# Nanobody design against a DUF7455 domain-containing protein

The target is a DUF7455 domain-containing protein from the Terrabacteria group.

Target sequence: MSMTTTHSPSETATAPELSSLDRCDSCGAQAYVRVRLQSGELFFCGHHASEVKLALAETAMEWLDETDRLIADESI

Starting nanobody, numbered sequentially along the chain: QVQLVETGGGLVQAGGSLRLSCATSGFLDDSLRLGWYRQAPGKERELVASIFLLDLAMYADSVKGRFTISRDNAKNTISLEMNSLKPDDTAVYYCNIRSLLNRRDENWGQGTQVTVSS

Structure prediction before any mutation:
Amino acid sequence: MSMTTTHSPSETATAPELSSLDRCDSCGAQAYVRVRLQSGELFFCGHHASEVKLALAETAMEWLDETDRLIADESI
Amino acid sequence: QVQLVETGGGLVQAGGSLRLSCATSGFLDDSLRLGWYRQAPGKERELVASIFLLDLAMYADSVKGRFTISRDNAKNTISLEMNSLKPDDTAVYYCNIRSLLNRRDENWGQGTQVTVSS
């Protein structure tokens, strides 16, 4: 598969940390959110990230949200 | 390396109930994602229920309100209580454990058949 998930000409400071290999821990779809916990990491699609946000609010040490890429991926 | 053994599958009429159990050889803790998957003939394997952080349960829309995942750390078991079963629930059901610390550490059972007759 030769498809690129990033586009070089307009990219600025940071490349995406999440790829199509990262799968939602709730449904198996592509993950766009990673939550770092003391016990490890959880990955979520946009839908399931929104469902767990309140439940994980007090335990999450870091919340990486790349869901703005959903608009870019859909335009391909 | 964790070994997983599913039991509790079988033939049941629509509207009936079954309880699947998964015996594990290792301790269950909050570093693990515990799950039940199913695979129907001709379909891809799908996640139907999962537990994170020992108590946070999530479900596929198709089973919400009918299925309940649970765990018992004293017995090292993961369970799936299935109520109001439909023919569409017919599948091989697999128990799964994945490490949140090292996602390549993933273990699967051999599966147990659930058949729901109309």
């Amino acid at each position: 598969m030769s498809m690129t998930t990033t586009h070089s000409p307009s990219e600025t400071a940071t490349a995406p940390e999440l790829s199509s290999l990262d799968r939602c821990d709730s449904c198996g779809a592509q993950a766009y959110v990673r939550v770092r916990l003391q016990s490890g990491e959880l990955f979520f699609c946009g839908h399931h990230a929104s469902e767990v946000k309140l439940a994980l609010a007090e335990t999450a040490m870091e919340w990486l949200d790349e869901t703005d890429r959903l608009i870019a991926d859909e335009s391909i | 390396q964790v070994q997983l053994v599913e039991t509790g599958g079988g033939l049941v009429q629509a509207g009936g109930s079954l309880r699947l159990s998964c015996a594990t050889s290792g301790f269950l803790d909050d570093s693990l994602r515990l799950g039940w998957y199913r695979q129907a003939p001709g379909k891809e394997r799908e996640l139907v229920a999962s537990i994170f952080l020992l108590d946070l349960a999530m479900y596929a829309d198709s089973v919400k309100g009918r299925f309940t995942i649970s765990r018992d750390n004293a017995k090292n078991t993961i369970s799936l209580e299935m109520n109001s079963l439909k023919p569409d629930d017919t599948a091989v059901y697999y128990c799964n454990i994945r490490s949140l610390l090292n996602r390549r550490d993933e273990n699967w059972g051999q599966g147990t058949q659930v058949t729901v007759s109309s």

All structures and binding outcomes here are computational predictions, not laboratory measurements.

## Step 1: M58F/R98L

The pair M58F/R98L is predicted to be very helpful and becomes the parent sequence. In the binder's CDR2, M58 lies against target S26, H48, E51 and V52. F58 keeps all but E51, and its rigid ring may suit this surface better than a flexible chain. In CDR3, R98L gives up a salt bridge to target D25, but binder R33 forms one instead, so the acid still has a partner. The gain cannot be assigned to either swap alone.

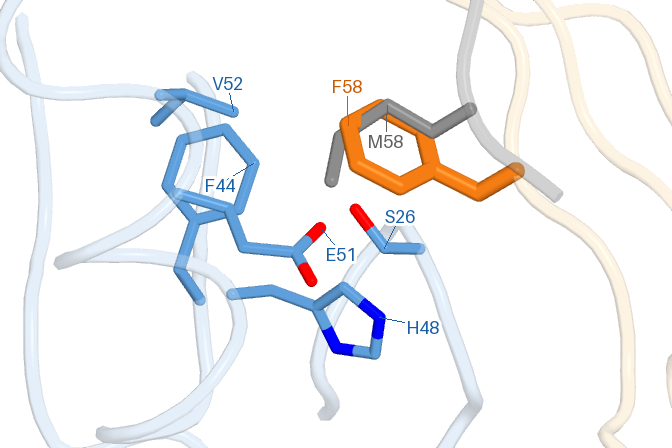
M58F beside target S26, F44, H48, E51 and V52, with the old side chain gray, the new one orange and the target's residues blue. The close-ups each come from a single predicted structure, whose polar contacts are dashed; the text goes by what most predictions agree on, which may be fewer bonds.

## Step 2: S50N/L98E

The calculation strongly disfavors S50N/L98E. In CDR2, S50 hydrogen-bonds to the backbone of target D25 and S26, while N50 reaches only D25. Binder L98 grazes D25, and E98 makes no lasting contact. Placing one acid near another may be the problem, though the two swaps are not tested apart.

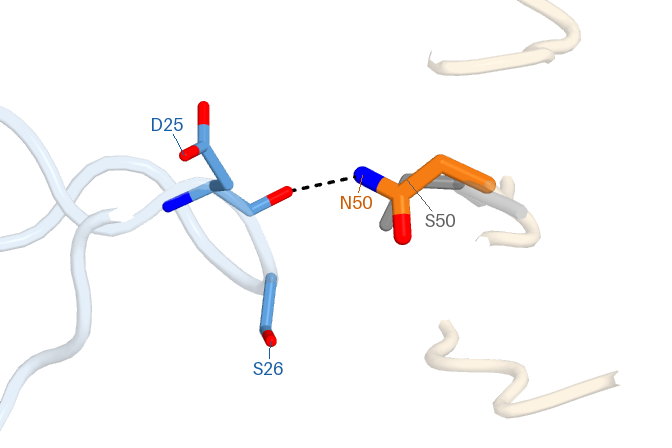
S50N with target D25 and S26.

## Step 3: L100H

L100H is predicted to be very harmful, leaving no reliable model of the complex. L100, in CDR3, rests on G40 and L42 of a target strand and forms a backbone-to-backbone hydrogen bond with E41. A flat, polar histidine probably fits this spot poorly and may unsettle the backbone pairing.

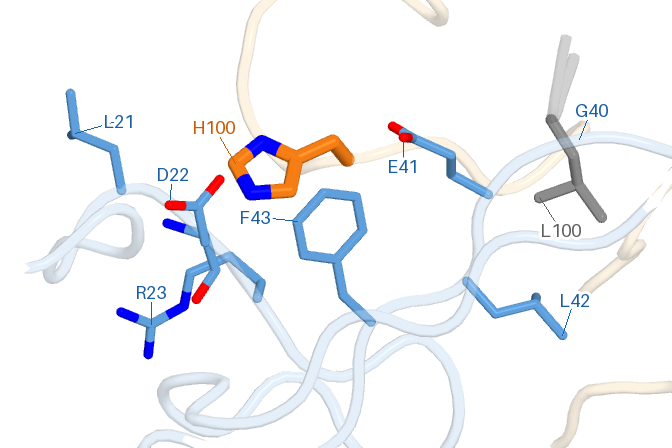
L100H laid onto the parent's pose, near target G40, E41, L42 and F43.

## Step 4: F52V/R103Y

Together, F52V/R103Y are strongly disfavored, and the binder cannot be placed with confidence. F52, in CDR2, covers target D25, L42 and F44. R103, in CDR3, forms a salt bridge with target D25, hydrogen-bonds to the E41 backbone and leans on F43. Valine offers less hydrophobic surface and tyrosine lacks the charge, so either could be responsible.

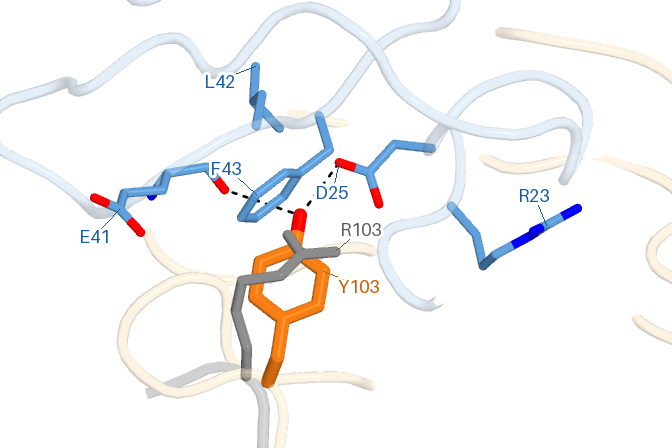
R103Y among target R23, D25, E41, L42 and F43.

## Step 5: S31L/L53F

For S31L/L53F, the prediction is again very harmful, with no dependable pose. Binder S31, in CDR1, only brushes target S39, while L53, in CDR2, sits against target L37 and L42. Both swaps add bulk, so crowding is a possible but unconfirmed cause.

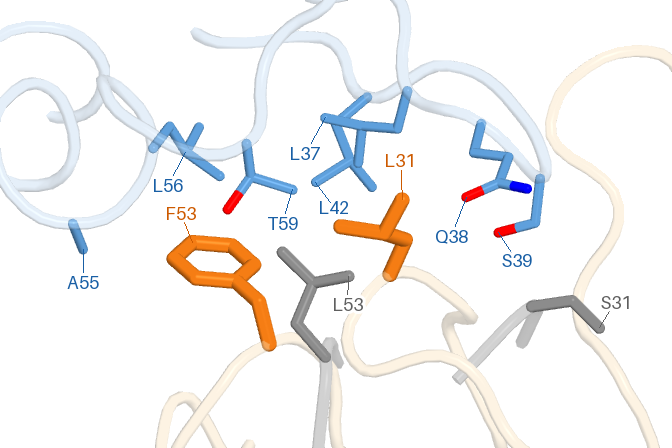
S31L and L53F near target L37, Q38, S39 and L42.

## Step 6: F58N/R103A

F58N/R103A is heavily disfavored by the calculation and yields no trustworthy complex. Asparagine replaces the ring lying on target S26, H48 and V52 with a small polar group. Alanine has neither the charge nor the reach that R103 uses at target D25, E41 and F43. Both losses plausibly matter.

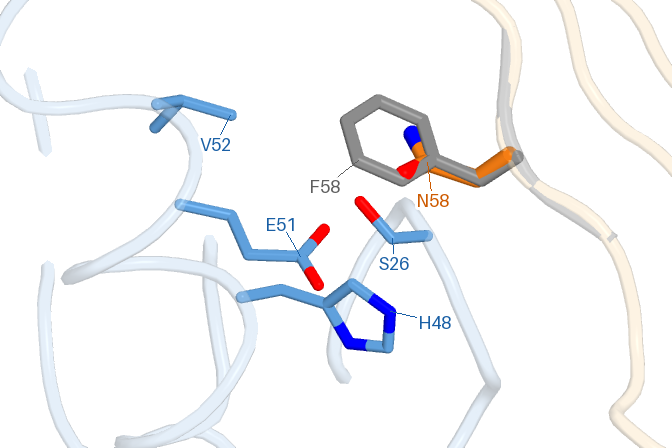
F58N laid onto the parent's pose, beside target S26, H48, E51 and V52.

## Step 7: L101N/R103D

The CDR3 swaps L101N/R103D are predicted to be very harmful, and the binding pose becomes uncertain. L101 contacts only target S39 in the parent sequence. R103D turns the partner of target D25 into a like charge, making repulsion the likelier explanation, although L101N may contribute.

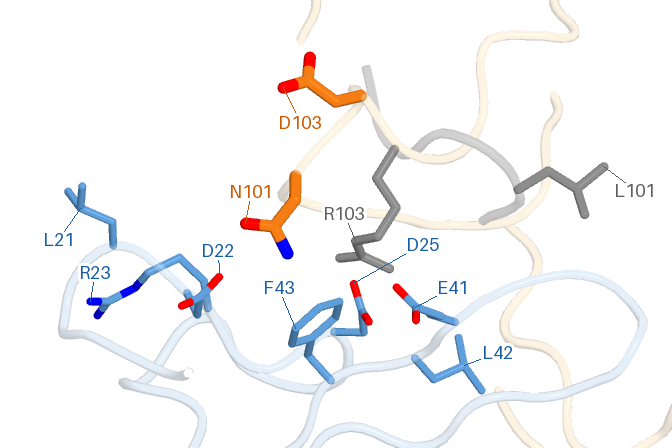
L101N and R103D, with target residues including D25, E41 and F43.

## Step 8: F52M

F52M is plainly disfavored. Methionine touches the same target residues, D25, L42 and F44, but binder S50 loses its hydrogen bond to target S26, and binder L53 loses contact with target L42. The ring may therefore support its neighbors as well as fill space, which hydrophobicity alone would not ensure.

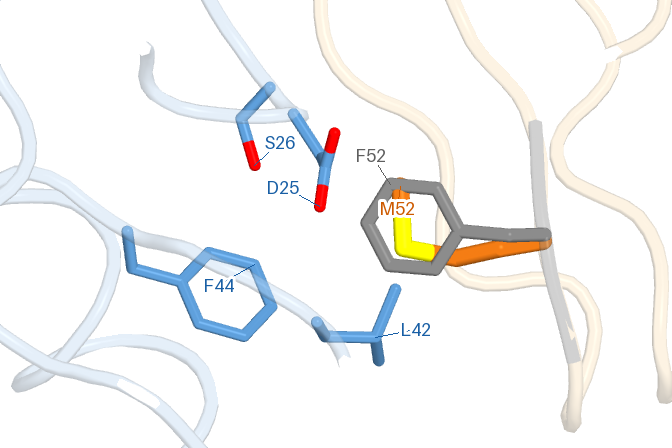
F52M against target D25, S26, L42 and F44.

## Step 9: F52Y/L100H

Combining F52Y/L100H is predicted to be very harmful, and no convincing pose emerges. Tyrosine adds a hydroxyl to the ring facing target L42 and F44. Because L100H alone has the same effect, this step says little about tyrosine.

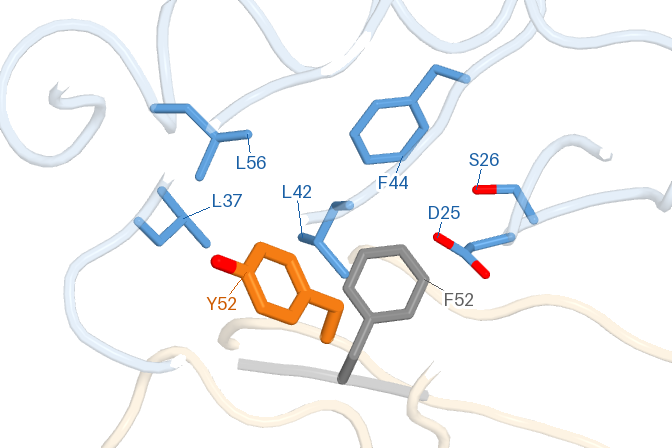
F52Y near target D25, L37, L42 and F44.

## Step 10: L56M

The calculation clearly favors L56M, which joins the parent sequence. The binder's leucine, in CDR2, only skims A55 and L56 on a target helix, whereas methionine settles against target V52. Its longer, unbranched chain probably reaches hydrophobic surface that leucine misses.

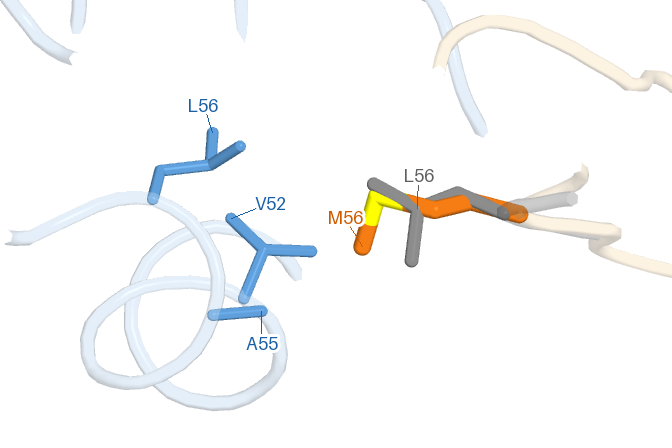
Binder L56M beside target V52, A55 and L56.

## Step 11: L98R/L100W

L98R/L100W is strongly disfavored and leaves the binder without a well-defined position. The first swap restores the starting arginine near target D25. The second puts a large indole where leucine meets target G40 and L42. The starting design does find a pose with R98, so tryptophan is the stronger suspect.

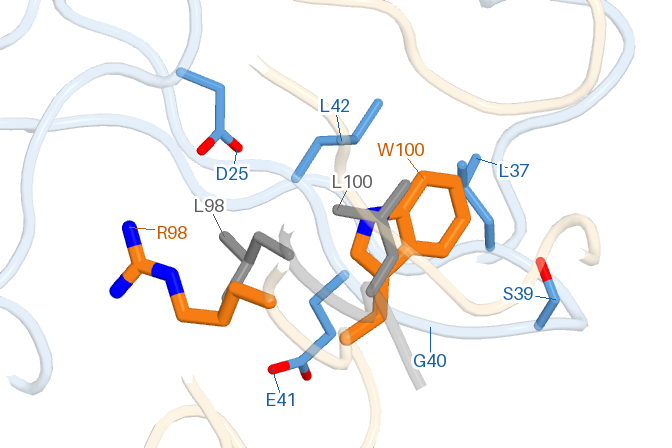
L98R and L100W near target D25, G40, E41 and L42.

## Step 12: S50N/L101R

S50N/L101R is predicted to be helpful, and both swaps are carried forward. Binder N50 keeps the hydrogen bond that S50 makes to the target D25 backbone. L101 lies on target S39 and G40, while R101 stays on S39 and adds a hydrogen bond to the Q38 backbone. A long hydrogen-bond donor may suit this polar loop, though neither swap is isolated. The result also suggests that L98E is the main liability in step 2.

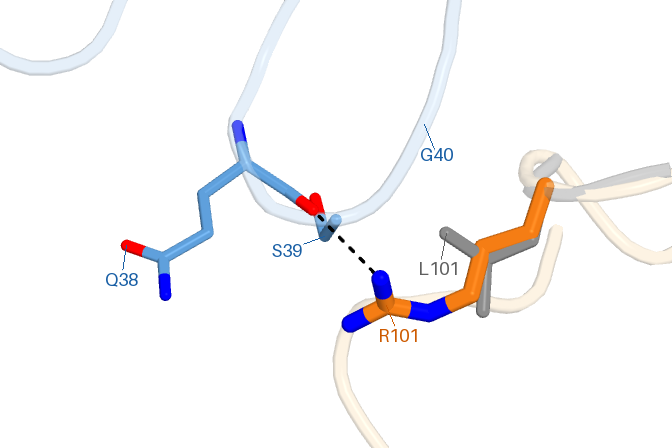
L101R with target Q38, S39 and G40.

## Step 13: F58M/L98R

Reversing the first two swaps, F58M/L98R, is strongly disfavored by the calculation. Binder M58 touches target S26, F44 and V52 but misses H48. R98 regains its salt bridge to target D25, yet binder S31 and R101 lose contact with target S39, and R103 loses its hydrogen bond to the target E41 backbone. With binder R33 and R103 already serving D25 in the parent sequence, a third arginine may add little. As in step 1, the calculation favors F58 and L98 as a pair.

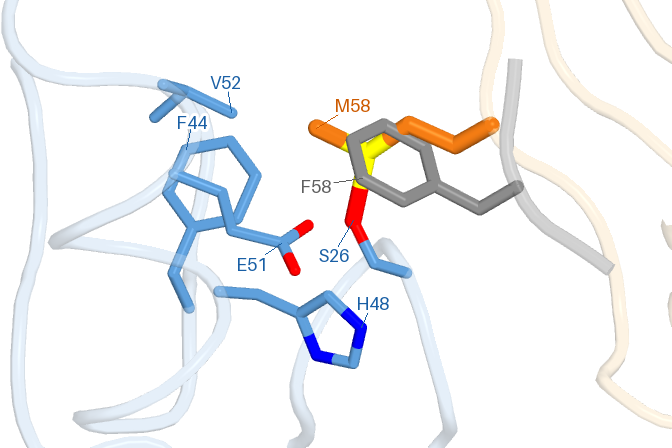
F58M near target S26, F44, H48, E51 and V52.

## Step 14: L100F

L100F is predicted to be very harmful, with no reliable pose. Phenylalanine preserves the hydrophobic character facing target G40 and L42, so polarity cannot be the whole explanation for L100H. The site more likely depends on leucine's size and shape.

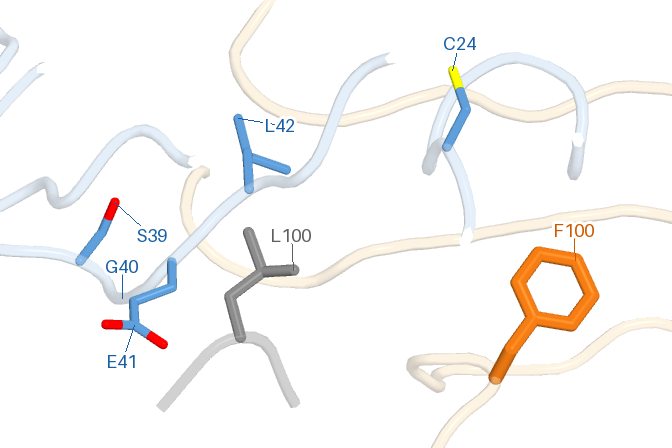
L100F laid onto the parent's pose, beside target G40, E41 and L42.

## Step 15: F52W/R103G

The calculation heavily disfavors F52W/R103G and cannot settle on a complex. Tryptophan may be too large for the space over target L42 and F44, while glycine removes the side chain that engages target D25 and F43. Their separate effects are unknown.

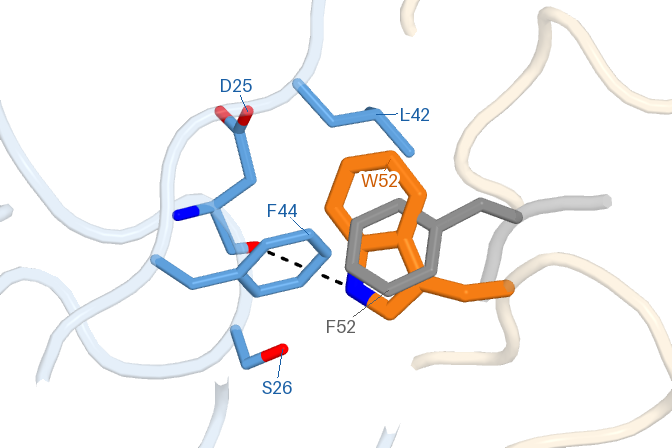
F52W near target D25, S26, L42 and F44.

## Step 16: F52N/L100I

F52N/L100I is predicted to be very harmful and also lacks a credible pose. Asparagine puts a polar group against target L42 and F44. Isoleucine matches leucine's size but branches closer to the backbone, which could disturb the pairing with target E41. Either swap might account for the result.

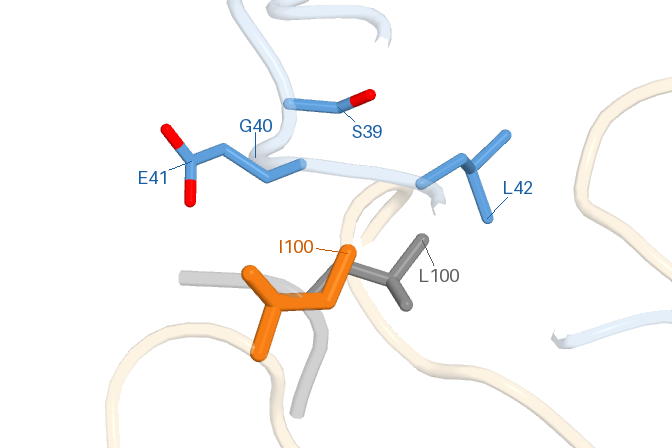
L100I laid onto the parent's pose, beside target S39, G40, E41 and L42.

## The best design

The best design comes from step 12 and carries S50N/L56M/F58F's partner swaps in CDR2 and CDR3; in full, its changes from the start are S50N/L56M/M58F/R98L/L101R. The calculation strongly favors it over the starting nanobody, although its predicted interface is only moderately confident.

Final sequence: QVQLVETGGGLVQAGGSLRLSCATSGFLDDSLRLGWYRQAPGKERELVANIFLLDMAFYADSVKGRFTISRDNAKNTISLEMNSLKPDDTAVYYCNILSLRNRRDENWGQGTQVTVSS

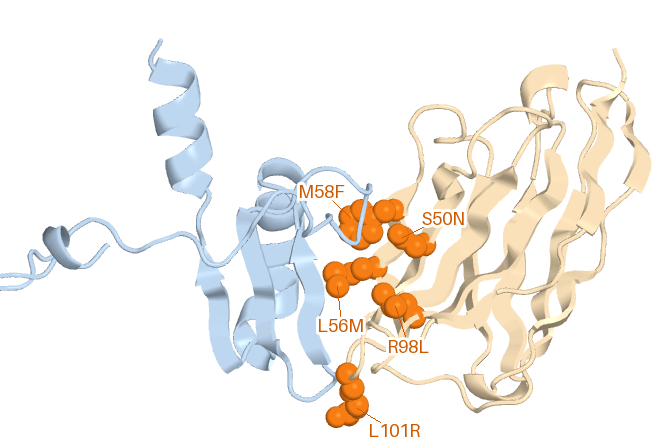
The final complex, with the target pale blue, the binder pale orange and the side chains that differ from the start as orange spheres.

## What this target wants from a binder

The predictions favor closely fitted hydrophobic side chains on the target's strands. Binder F52 covers target L42 and F44, and binder L100 lies on G40 and L42 while pairing with the E41 backbone. These two have the clearest evidence, since every single swap tried at either is disfavored. Binder L53 adds contact with target L37. On the target's helical surface, the predictions favor methionine at binder position 56, against V52 and L56, and phenylalanine at 58, against H48 and V52, the latter judged together with L98.

Around target D25, the favored arrangement is salt bridges from binder R33 and R103, a backbone hydrogen bond from position 50 and a neutral leucine at 98. Every variant lacking R103 is strongly disfavored, though each carries a second swap. At the target's Q38 and S39 loop, arginine at binder position 101 is favored in combination with N50.

The predictions argue against acids near target D25, aromatic rings at binder position 100, replacing F52, and enlarging binder positions 31 and 53 together.